Researcher: The target is a MarR family DNA-binding transcriptional regulator from Sphingomonadales: MSETVNTLEIAENASRHPASPEFLKLFYPFHYVVGEAMEKSLQGPTLSHHEAVILWMIHSEGPDRKSLPRKEIERLICSWYELGSPAVTKVLKRMATREKPLITILSSADSGREKTVFLTDEGEREVALMMERATHTIDQIIEGWGDKEIKAGLRFLAKVVERVEQFDSGAAV

The starting nanobody, numbered sequentially along its chain, is: EVQLVESGGGVVQPGGSLRLSCVASRIEVIIHAMAWYRQTPGNQRDWLATIFVSGRTSYADSVKGRFTVSRDNAKNTVYLQMNSLRPEDTALYYCRDLDLNYWGQGTLVTVSS

Computed backbone of the complex, before any changes:
């Protein structure tokens, strides 16, 4: 007698959610098509790709929306774009030495090794412009949809992100 | 239009605990980054803790290990659990929506014997 459950019996008994394969099929266009449109809107006409990404990271991941430790920027950039520490250093230096600097890099007074990247007033202005461009694009996408549907979609996406973040936290424990 | 209403402040002895609440209206806390700040007279507001949309949390060094930020999405509320309170924690505590940059009115916490 076989101790293994056949594939058909597992599917019938395991109560697989019927939406799982549909979610997977939609992930590609969401990730690549919608994501690319959002990044292009965020970047706009005056920023390099990596400058826009770094500005957005400081805004999105900074606990005060205005600063983020250098090593956290490196961690996020390396995981998403496979950009090494020397390349991150070059981009940060370019951003800090522009005619109108976008960031300031300050060392911790206590250690001198820990550096924190702060948005300048010009950096904050650029982030505000990035937000304006991206939200305009989103407004066009959702035009004519009901508020209830939009809010339900936002809640769904937030729950997905939260669950995925828990995978990393659980693995780290 | 967004309103943030803090509550749960009061007088507590050193070493005591309080839980602050921030009830939000016209936004859903699950899709906004929410933060707690505090202010003493004559000083700027100091950042204490943030809960991000992802549920990830971040803390200022001065409160790490003693304060915990959390949220209850069904009640549309963000909490600050404050343990091992010290006299220097005496301040006006504010809730802030980081995405829309709205502030609550504040709730007073006094730590004294």
């Amino acid at each position: 007698m076989s101790e293994t459950v056949n594939t058909l019996e597992i599917a019938e008994n395991a109560s697989r959610h019927p939406a799982s394969p549909e979610f997977l099929k939609l992930f590609y266009p969401f990730h690549y098509v919608v994501g690319e449109a959002m990044e292009k809107s965020l970047q706009g006409p005056t920023l390099s790709h990596h400058e826009a990404v770094i500005l957005w990271m400081i805004h999105s991941e900074g606990p005060d929306r205005k600063s983020l430790p250098r090593k956290e920027i490196e961690r996020l950039i390396c995981s998403w774009y496979e950009l090494g520490s020397p390349a991150v250093t070059k981009v940060l230096k370019r951003m800090a030495t522009r005619e109108k600097p976008l960031i300031t890099i300050l060392s911790s007074a206590d250690s001198g090794r820990e550096k924190t990247v702060f948005l300048t007033d010009e950096g904050e202005r650029e982030v505000a412009l990035m937000m304006e461009r991206a939200t305009h694009t989103i407004d066009q996408i959702i035009e004519g949809w009901g508020d209830k549907e939009i809010k339900a979609g936002l809640r769904f996406l937030a729950k997905v992100v939260e669950r995925v973040e828990q995978f990393d936290s659980g693995a780290a424990v | 239009e967004v309103q943030l209403v803090e509550s749960g402040g009061g007088v507590v002895q050193p070493g005591g605990s309080l839980r602050l609440s921030c009830v939000a209206s016209r936004i859903e806390v699950i899709i906004h980054a929410m933060a707690w700040y505090r202010q003493t007279p004559g000083n700027q507001r100091d950042w204490l803790a943030t809960i991000f949309v992802s549920g990830r949390t971040s803390y200022a060094d001065s409160v790490k290990g003693r304060f915990t930020v959390s949220r209850d999405n069904a009640k549309n509320t963000v909490y600050l659990q404050m343990n091992s309170l010290r006299p220097e924690d005496t301040a006006l505590y504010y809730c802030r929506d980081l995405d829309l940059n709205y502030w609550g009115q504040g709730t007073l916490v006094t730590v004294s014997s």

Modeller: All structures and binding effects here are computed rather than measured, and may be mistaken.

Researcher: Binder L98, in CDR3, rests against target R65. Is L98Y predicted to strengthen the hold on the target?

Modeller: No, predicted binding stays roughly where it was, so we keep the starting design. Y98 lies along the target's P63, D64 and R65 and hydrogen-bonds to their backbone. However, binder T50 loses its hydrogen bond to P63 and binder F52 leaves G62, which may cancel the gain.

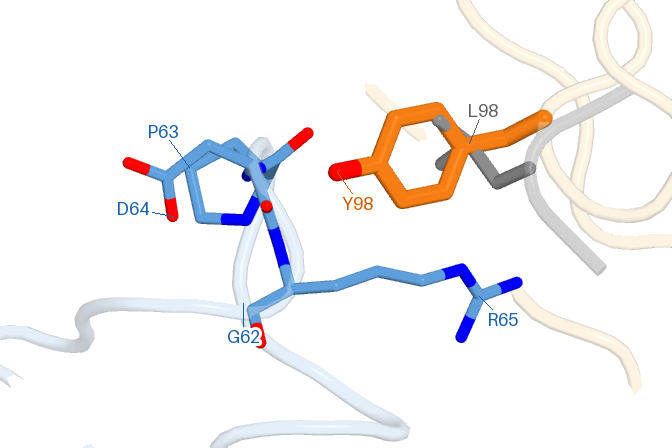
L98Y beside target G62, P63, D64 and R65, with the old side chain gray, the new one orange and the target's residues blue. Only one of the repeated predictions is pictured each time, with dashes for its possible hydrogen bonds; the text goes by what most predictions agree on, which may be fewer bonds.

Researcher: In CDR2, S54 touches target E165, while L98 still meets target R65. Does S54T+L98P cost any predicted binding?

Modeller: Yes, modelled binding drops, and no reliable pose emerges. Proline might distort CDR3, but neither swap can be blamed individually.

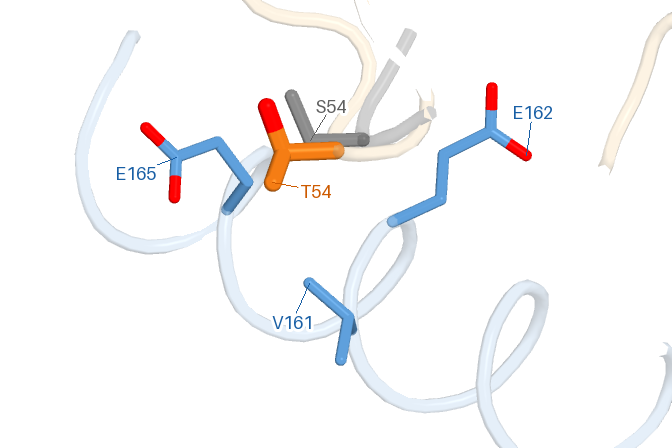
S54T near target V161, E162 and E165.

Researcher: F52, in CDR2, covers target E61, G62 and P63. With F52K, would the modelled complex be more or less stable?

Modeller: About equally stable in the prediction, so F52 stays. K52 touches E61 and hydrogen-bonds to its backbone, while binder R56 switches its salt bridge from target E61 to E165. The aromatic ring seems dispensable.

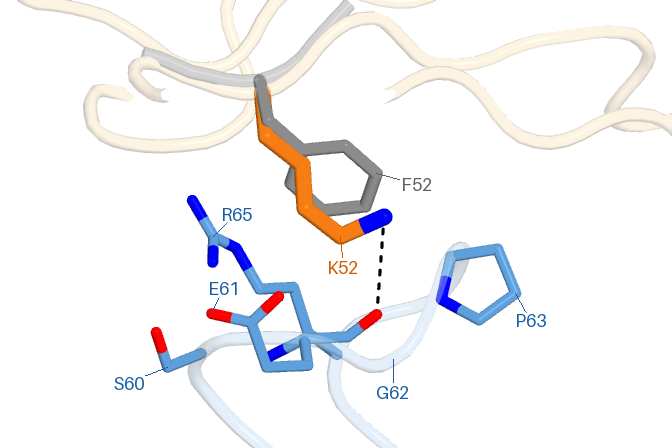
F52K with target S60, E61, G62, P63 and R65.

Researcher: S58, also in CDR2, only grazes target P63. Is S58W likely to hurt the interaction?

Modeller: No, it is predicted to help, and this becomes the working design. W58 lies against target P63, L68, P69 and E72. The broad indole probably covers a largely nonpolar patch that serine is too small to reach.

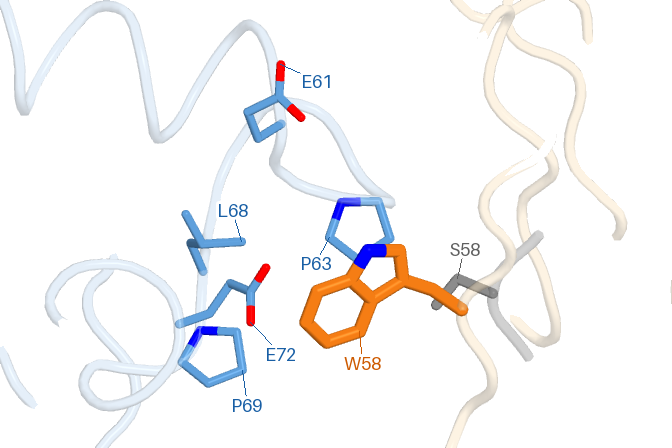
S58W with target E61, P63, L68, P69 and E72.

Researcher: With W58 in place, take L98Y again, replacing the leucine against target R65. Which is predicted to bind more tightly, the variant or the working design?

Modeller: The working design, by a wide predicted margin. The variant has no dependable pose, so no contacts explain the drop. A swap tolerated in one background need not be tolerated in another.

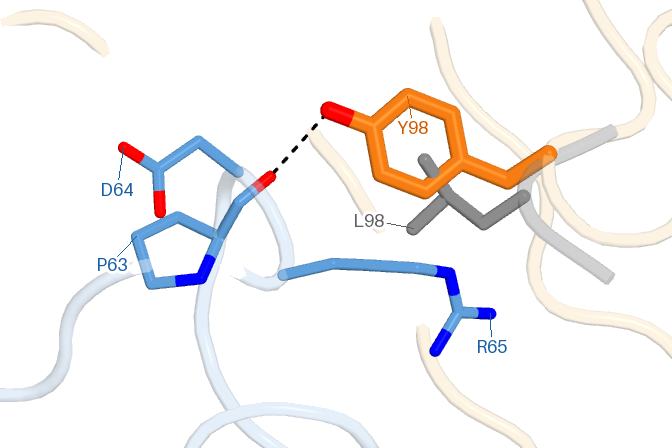
L98Y near target P63, D64 and R65.

Researcher: W58 spans target P63, L68, P69 and E72. Does W58R strengthen modelled binding?

Modeller: No, predicted binding gets weaker, so W58 stays. R58 forms a salt bridge with E72 and a hydrogen bond to the target's E61 backbone, but leaves L68 and P69. Binder R56 trades its own bridge to E72 for one to E165, and binder T50 and F52 no longer press on P63. Nonpolar coverage appears to be worth more here than added charge.

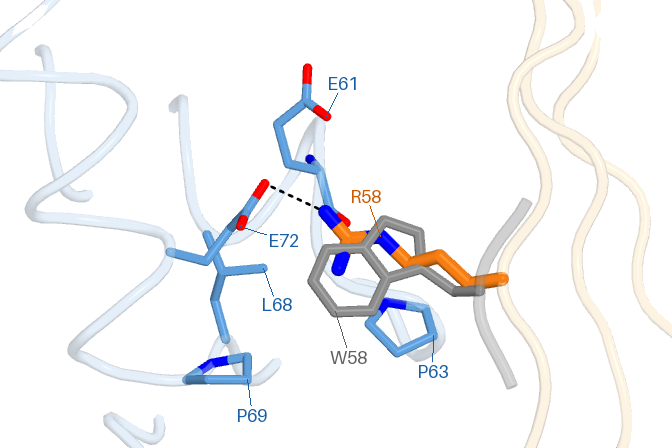
W58R with target E61, P63, L68, P69 and E72.

Researcher: I30, in CDR1, now leans on target K159. Does I30M cost us anything in predicted binding?

Modeller: No, it gains in the prediction and joins W58 in the working design. M30 touches both R155 and K159 on the target helix. Its longer, flexible side chain plausibly fits along the nonpolar stems of those basic residues.

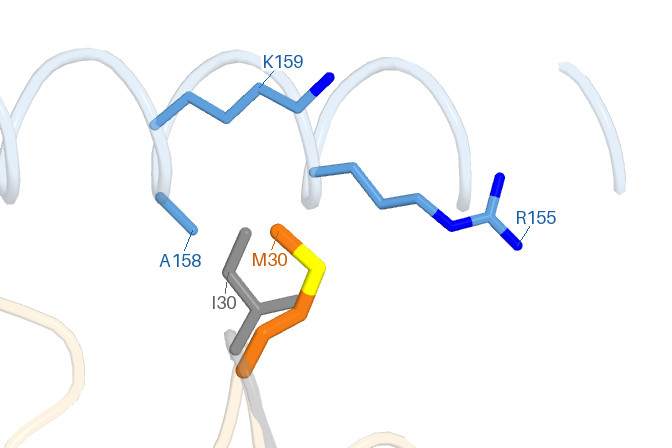
I30M with target R155, A158 and K159.

Researcher: L98 still sits against target R65. If L98Y goes into this M30 background, is the modelled complex more or less stable?

Modeller: Much less stable, as predicted, so leucine stays. Y98 touches target P63, D64 and R65 and hydrogen-bonds to the P63 backbone, while binder T50 no longer nestles against P63. Perhaps tyrosine crowds a loop that W58 also occupies, though the contacts hardly explain so large a loss.

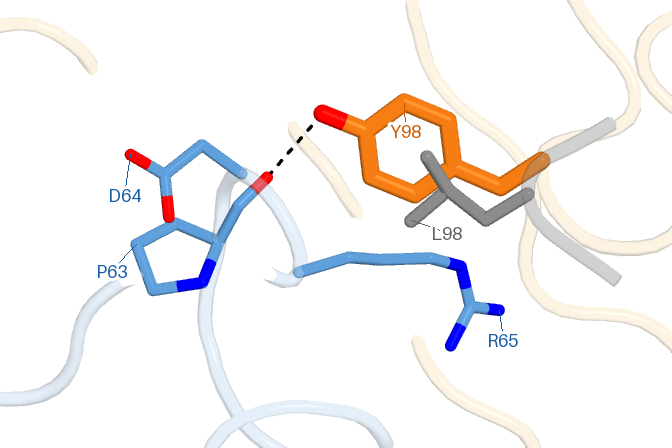
L98Y with target P63, D64 and R65.

Researcher: M30 lies against target R155 and K159. Is M30D likely to harm the interaction?

Modeller: Yes, the predicted harm is severe, and we keep M30. D30 makes a salt bridge with R155 but leaves K159. Binder I31, S54 and W58 also lose touch with target L154, E165 and L68, respectively. Despite the positive neighbours, a short acid seems a poor substitute for a long nonpolar chain.

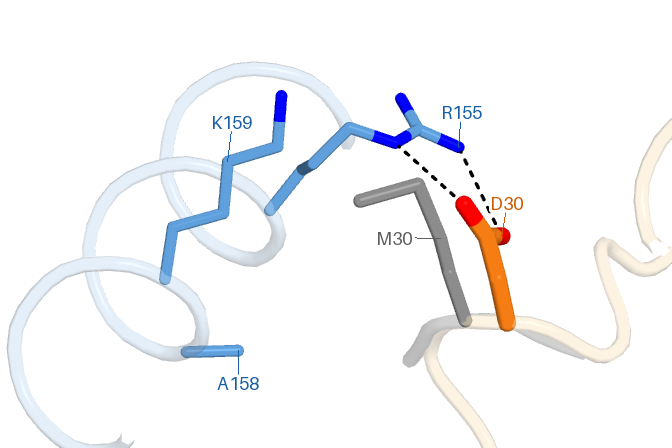
M30D with target R155, A158 and K159.

Researcher: R56, in CDR2, pairs with target E72 but is close to the similarly charged target R75. Compare R56L with the working design: which should bind more tightly?

Modeller: The working design, by far, in the prediction. L56 finds no lasting contact with the target. The salt bridge probably outweighs any repulsion from R75.

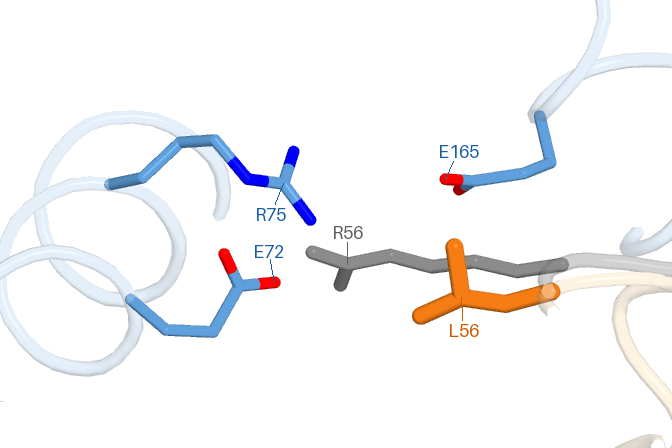
R56L near target E72, R75 and E165.

Researcher: S54 touches target E165. Is S54Y expected to tighten the hold?

Modeller: No, predicted binding gets much weaker, so serine stays. Y54 hydrogen-bonds to target E61 and lies against V161 and E165. These contacts look favorable and don't explain the result, though the ring may be too bulky here.

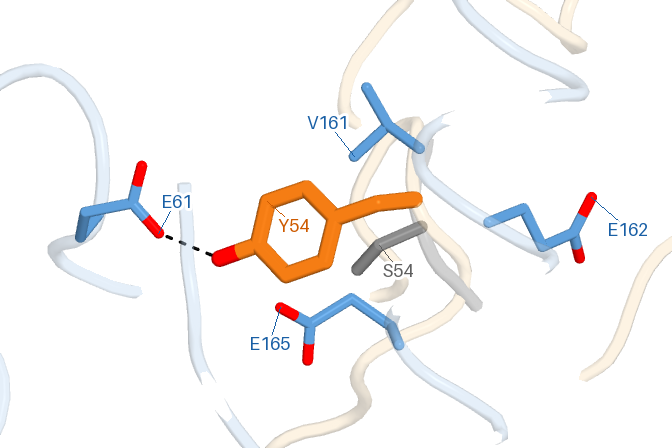
S54Y with target E61, V161, E162 and E165.

Researcher: I31, in CDR1, contacts target L154, and F52 now contacts target E61 and P63. Does I31L+F52L cost any modelled binding?

Modeller: No, predicted binding improves, and both swaps enter the working design. L31 keeps L154, while L52 keeps only E61. Binder W58 gains contact with target G62 and a hydrogen bond to the E61 backbone, although binder V53 and L98 ease away from target A158 and R65. A smaller residue at 52 might let W58 settle closer, but the credit belongs to the pair.

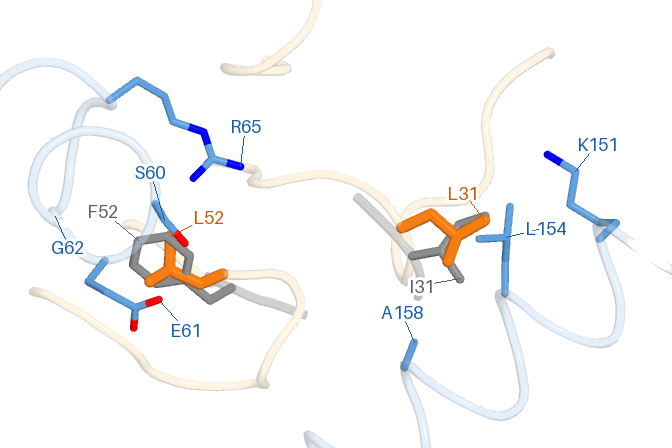
I31L+F52L with target S60, E61, G62, R65, K151, L154 and A158.

Researcher: R56 pairs with target E72, near R75, and touches E165; D99, in CDR3, pairs with target R65. Would R56F+D99Q make the modelled complex more or less stable?

Modeller: Far less stable in the prediction, with no trustworthy pose, so neither is kept. Removing the charges behind both salt bridges is a likely cause, but their shares can't be separated.

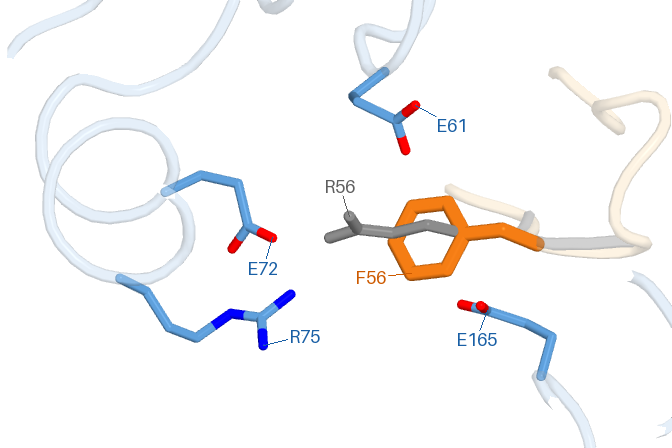
R56F, with the variant laid onto the earlier design's pose, near target E61, E72, R75 and E165.

Researcher: L52 touches target E61, and L98 now only brushes target P63, D64 and R65. Is L52Q+L98Y likely to hurt?

Modeller: Yes, badly, according to the prediction, so both leucines stay. Q52 hydrogen-bonds to the target's G62 backbone, Y98 touches target D64, and binder W58 loses contact with G62. This fits tyrosine's earlier trouble alongside W58, though glutamine may contribute.

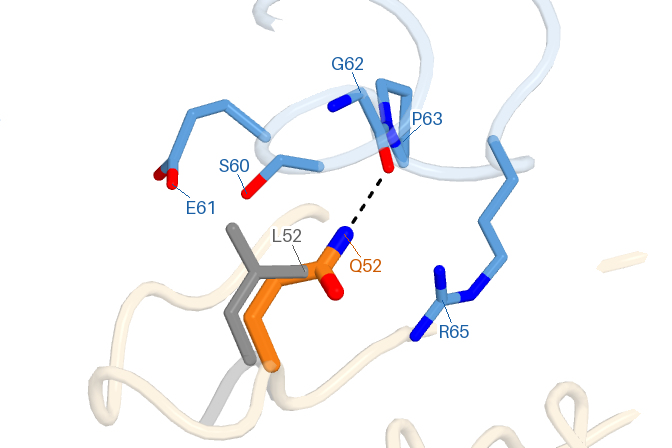
L52Q with target S60, E61, G62, P63 and R65.

Researcher: T50, in CDR2, rests on target P63 and hydrogen-bonds to its backbone; R56 still meets target E72 and E165. Which is predicted to bind more tightly, T50G+R56N or the working design?

Modeller: The working design, with a large predicted lead. G50 has no persistent target contact, N56 merely skims target E61 and E165, and binder W58 again leaves G62. Losing the hydrogen bond, the salt bridge or both could be responsible.

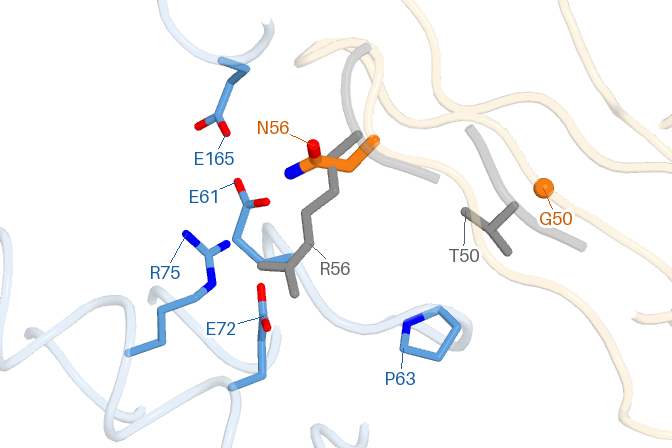
T50G+R56N with target E61, P63, E72, R75 and E165.

Researcher: Which design comes out best overall?

Modeller: The one carrying I30M+I31L+F52L+S58W, which has a confidently modelled interface and is predicted to bind far better than the start: EVQLVESGGGVVQPGGSLRLSCVASRIEVMLHAMAWYRQTPGNQRDWLATILVSGRTWYADSVKGRFTVSRDNAKNTVYLQMNSLRPEDTALYYCRDLDLNYWGQGTLVTVSS

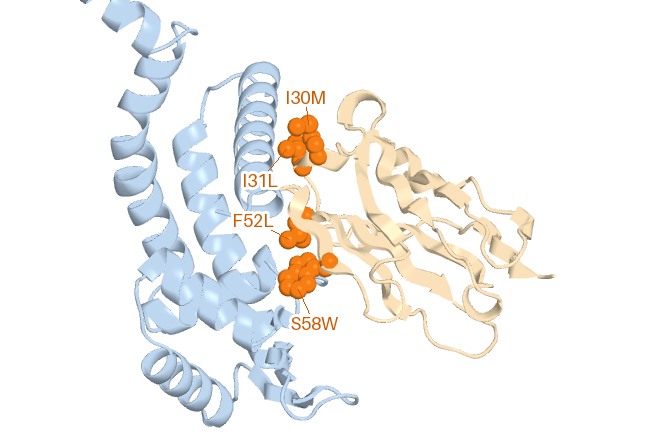
The final complex, with the target pale blue, the binder pale orange and the side chains that differ from the start as orange spheres.

Researcher: What does this target want from a binder?

Modeller: The predictions favor nonpolar coverage of two areas. Around the target's E61 to R65 loop and neighbouring L68 and P69, they favor tryptophan at binder position 58, supported by framework W47, the T50 hydrogen bond and L52. Along the target helix, they favor methionine at 30 against R155 and K159, with L31 against L154. The leucines at 31 and 52 are supported only as a pair.

Salt bridges surround these areas: binder R56 with target E72, D99 with R65, E28 with R155, and framework R71 with E162. Only R56 is replaced on its own, and the predictions strongly favor keeping it; E28 and R71 are untested.

They disfavor swapping M30 for aspartate or W58 for arginine, even though each makes a salt bridge. They also disfavor tyrosine at 54, and at 98 once W58 is present, so extra contacts alone do not ensure better predicted binding.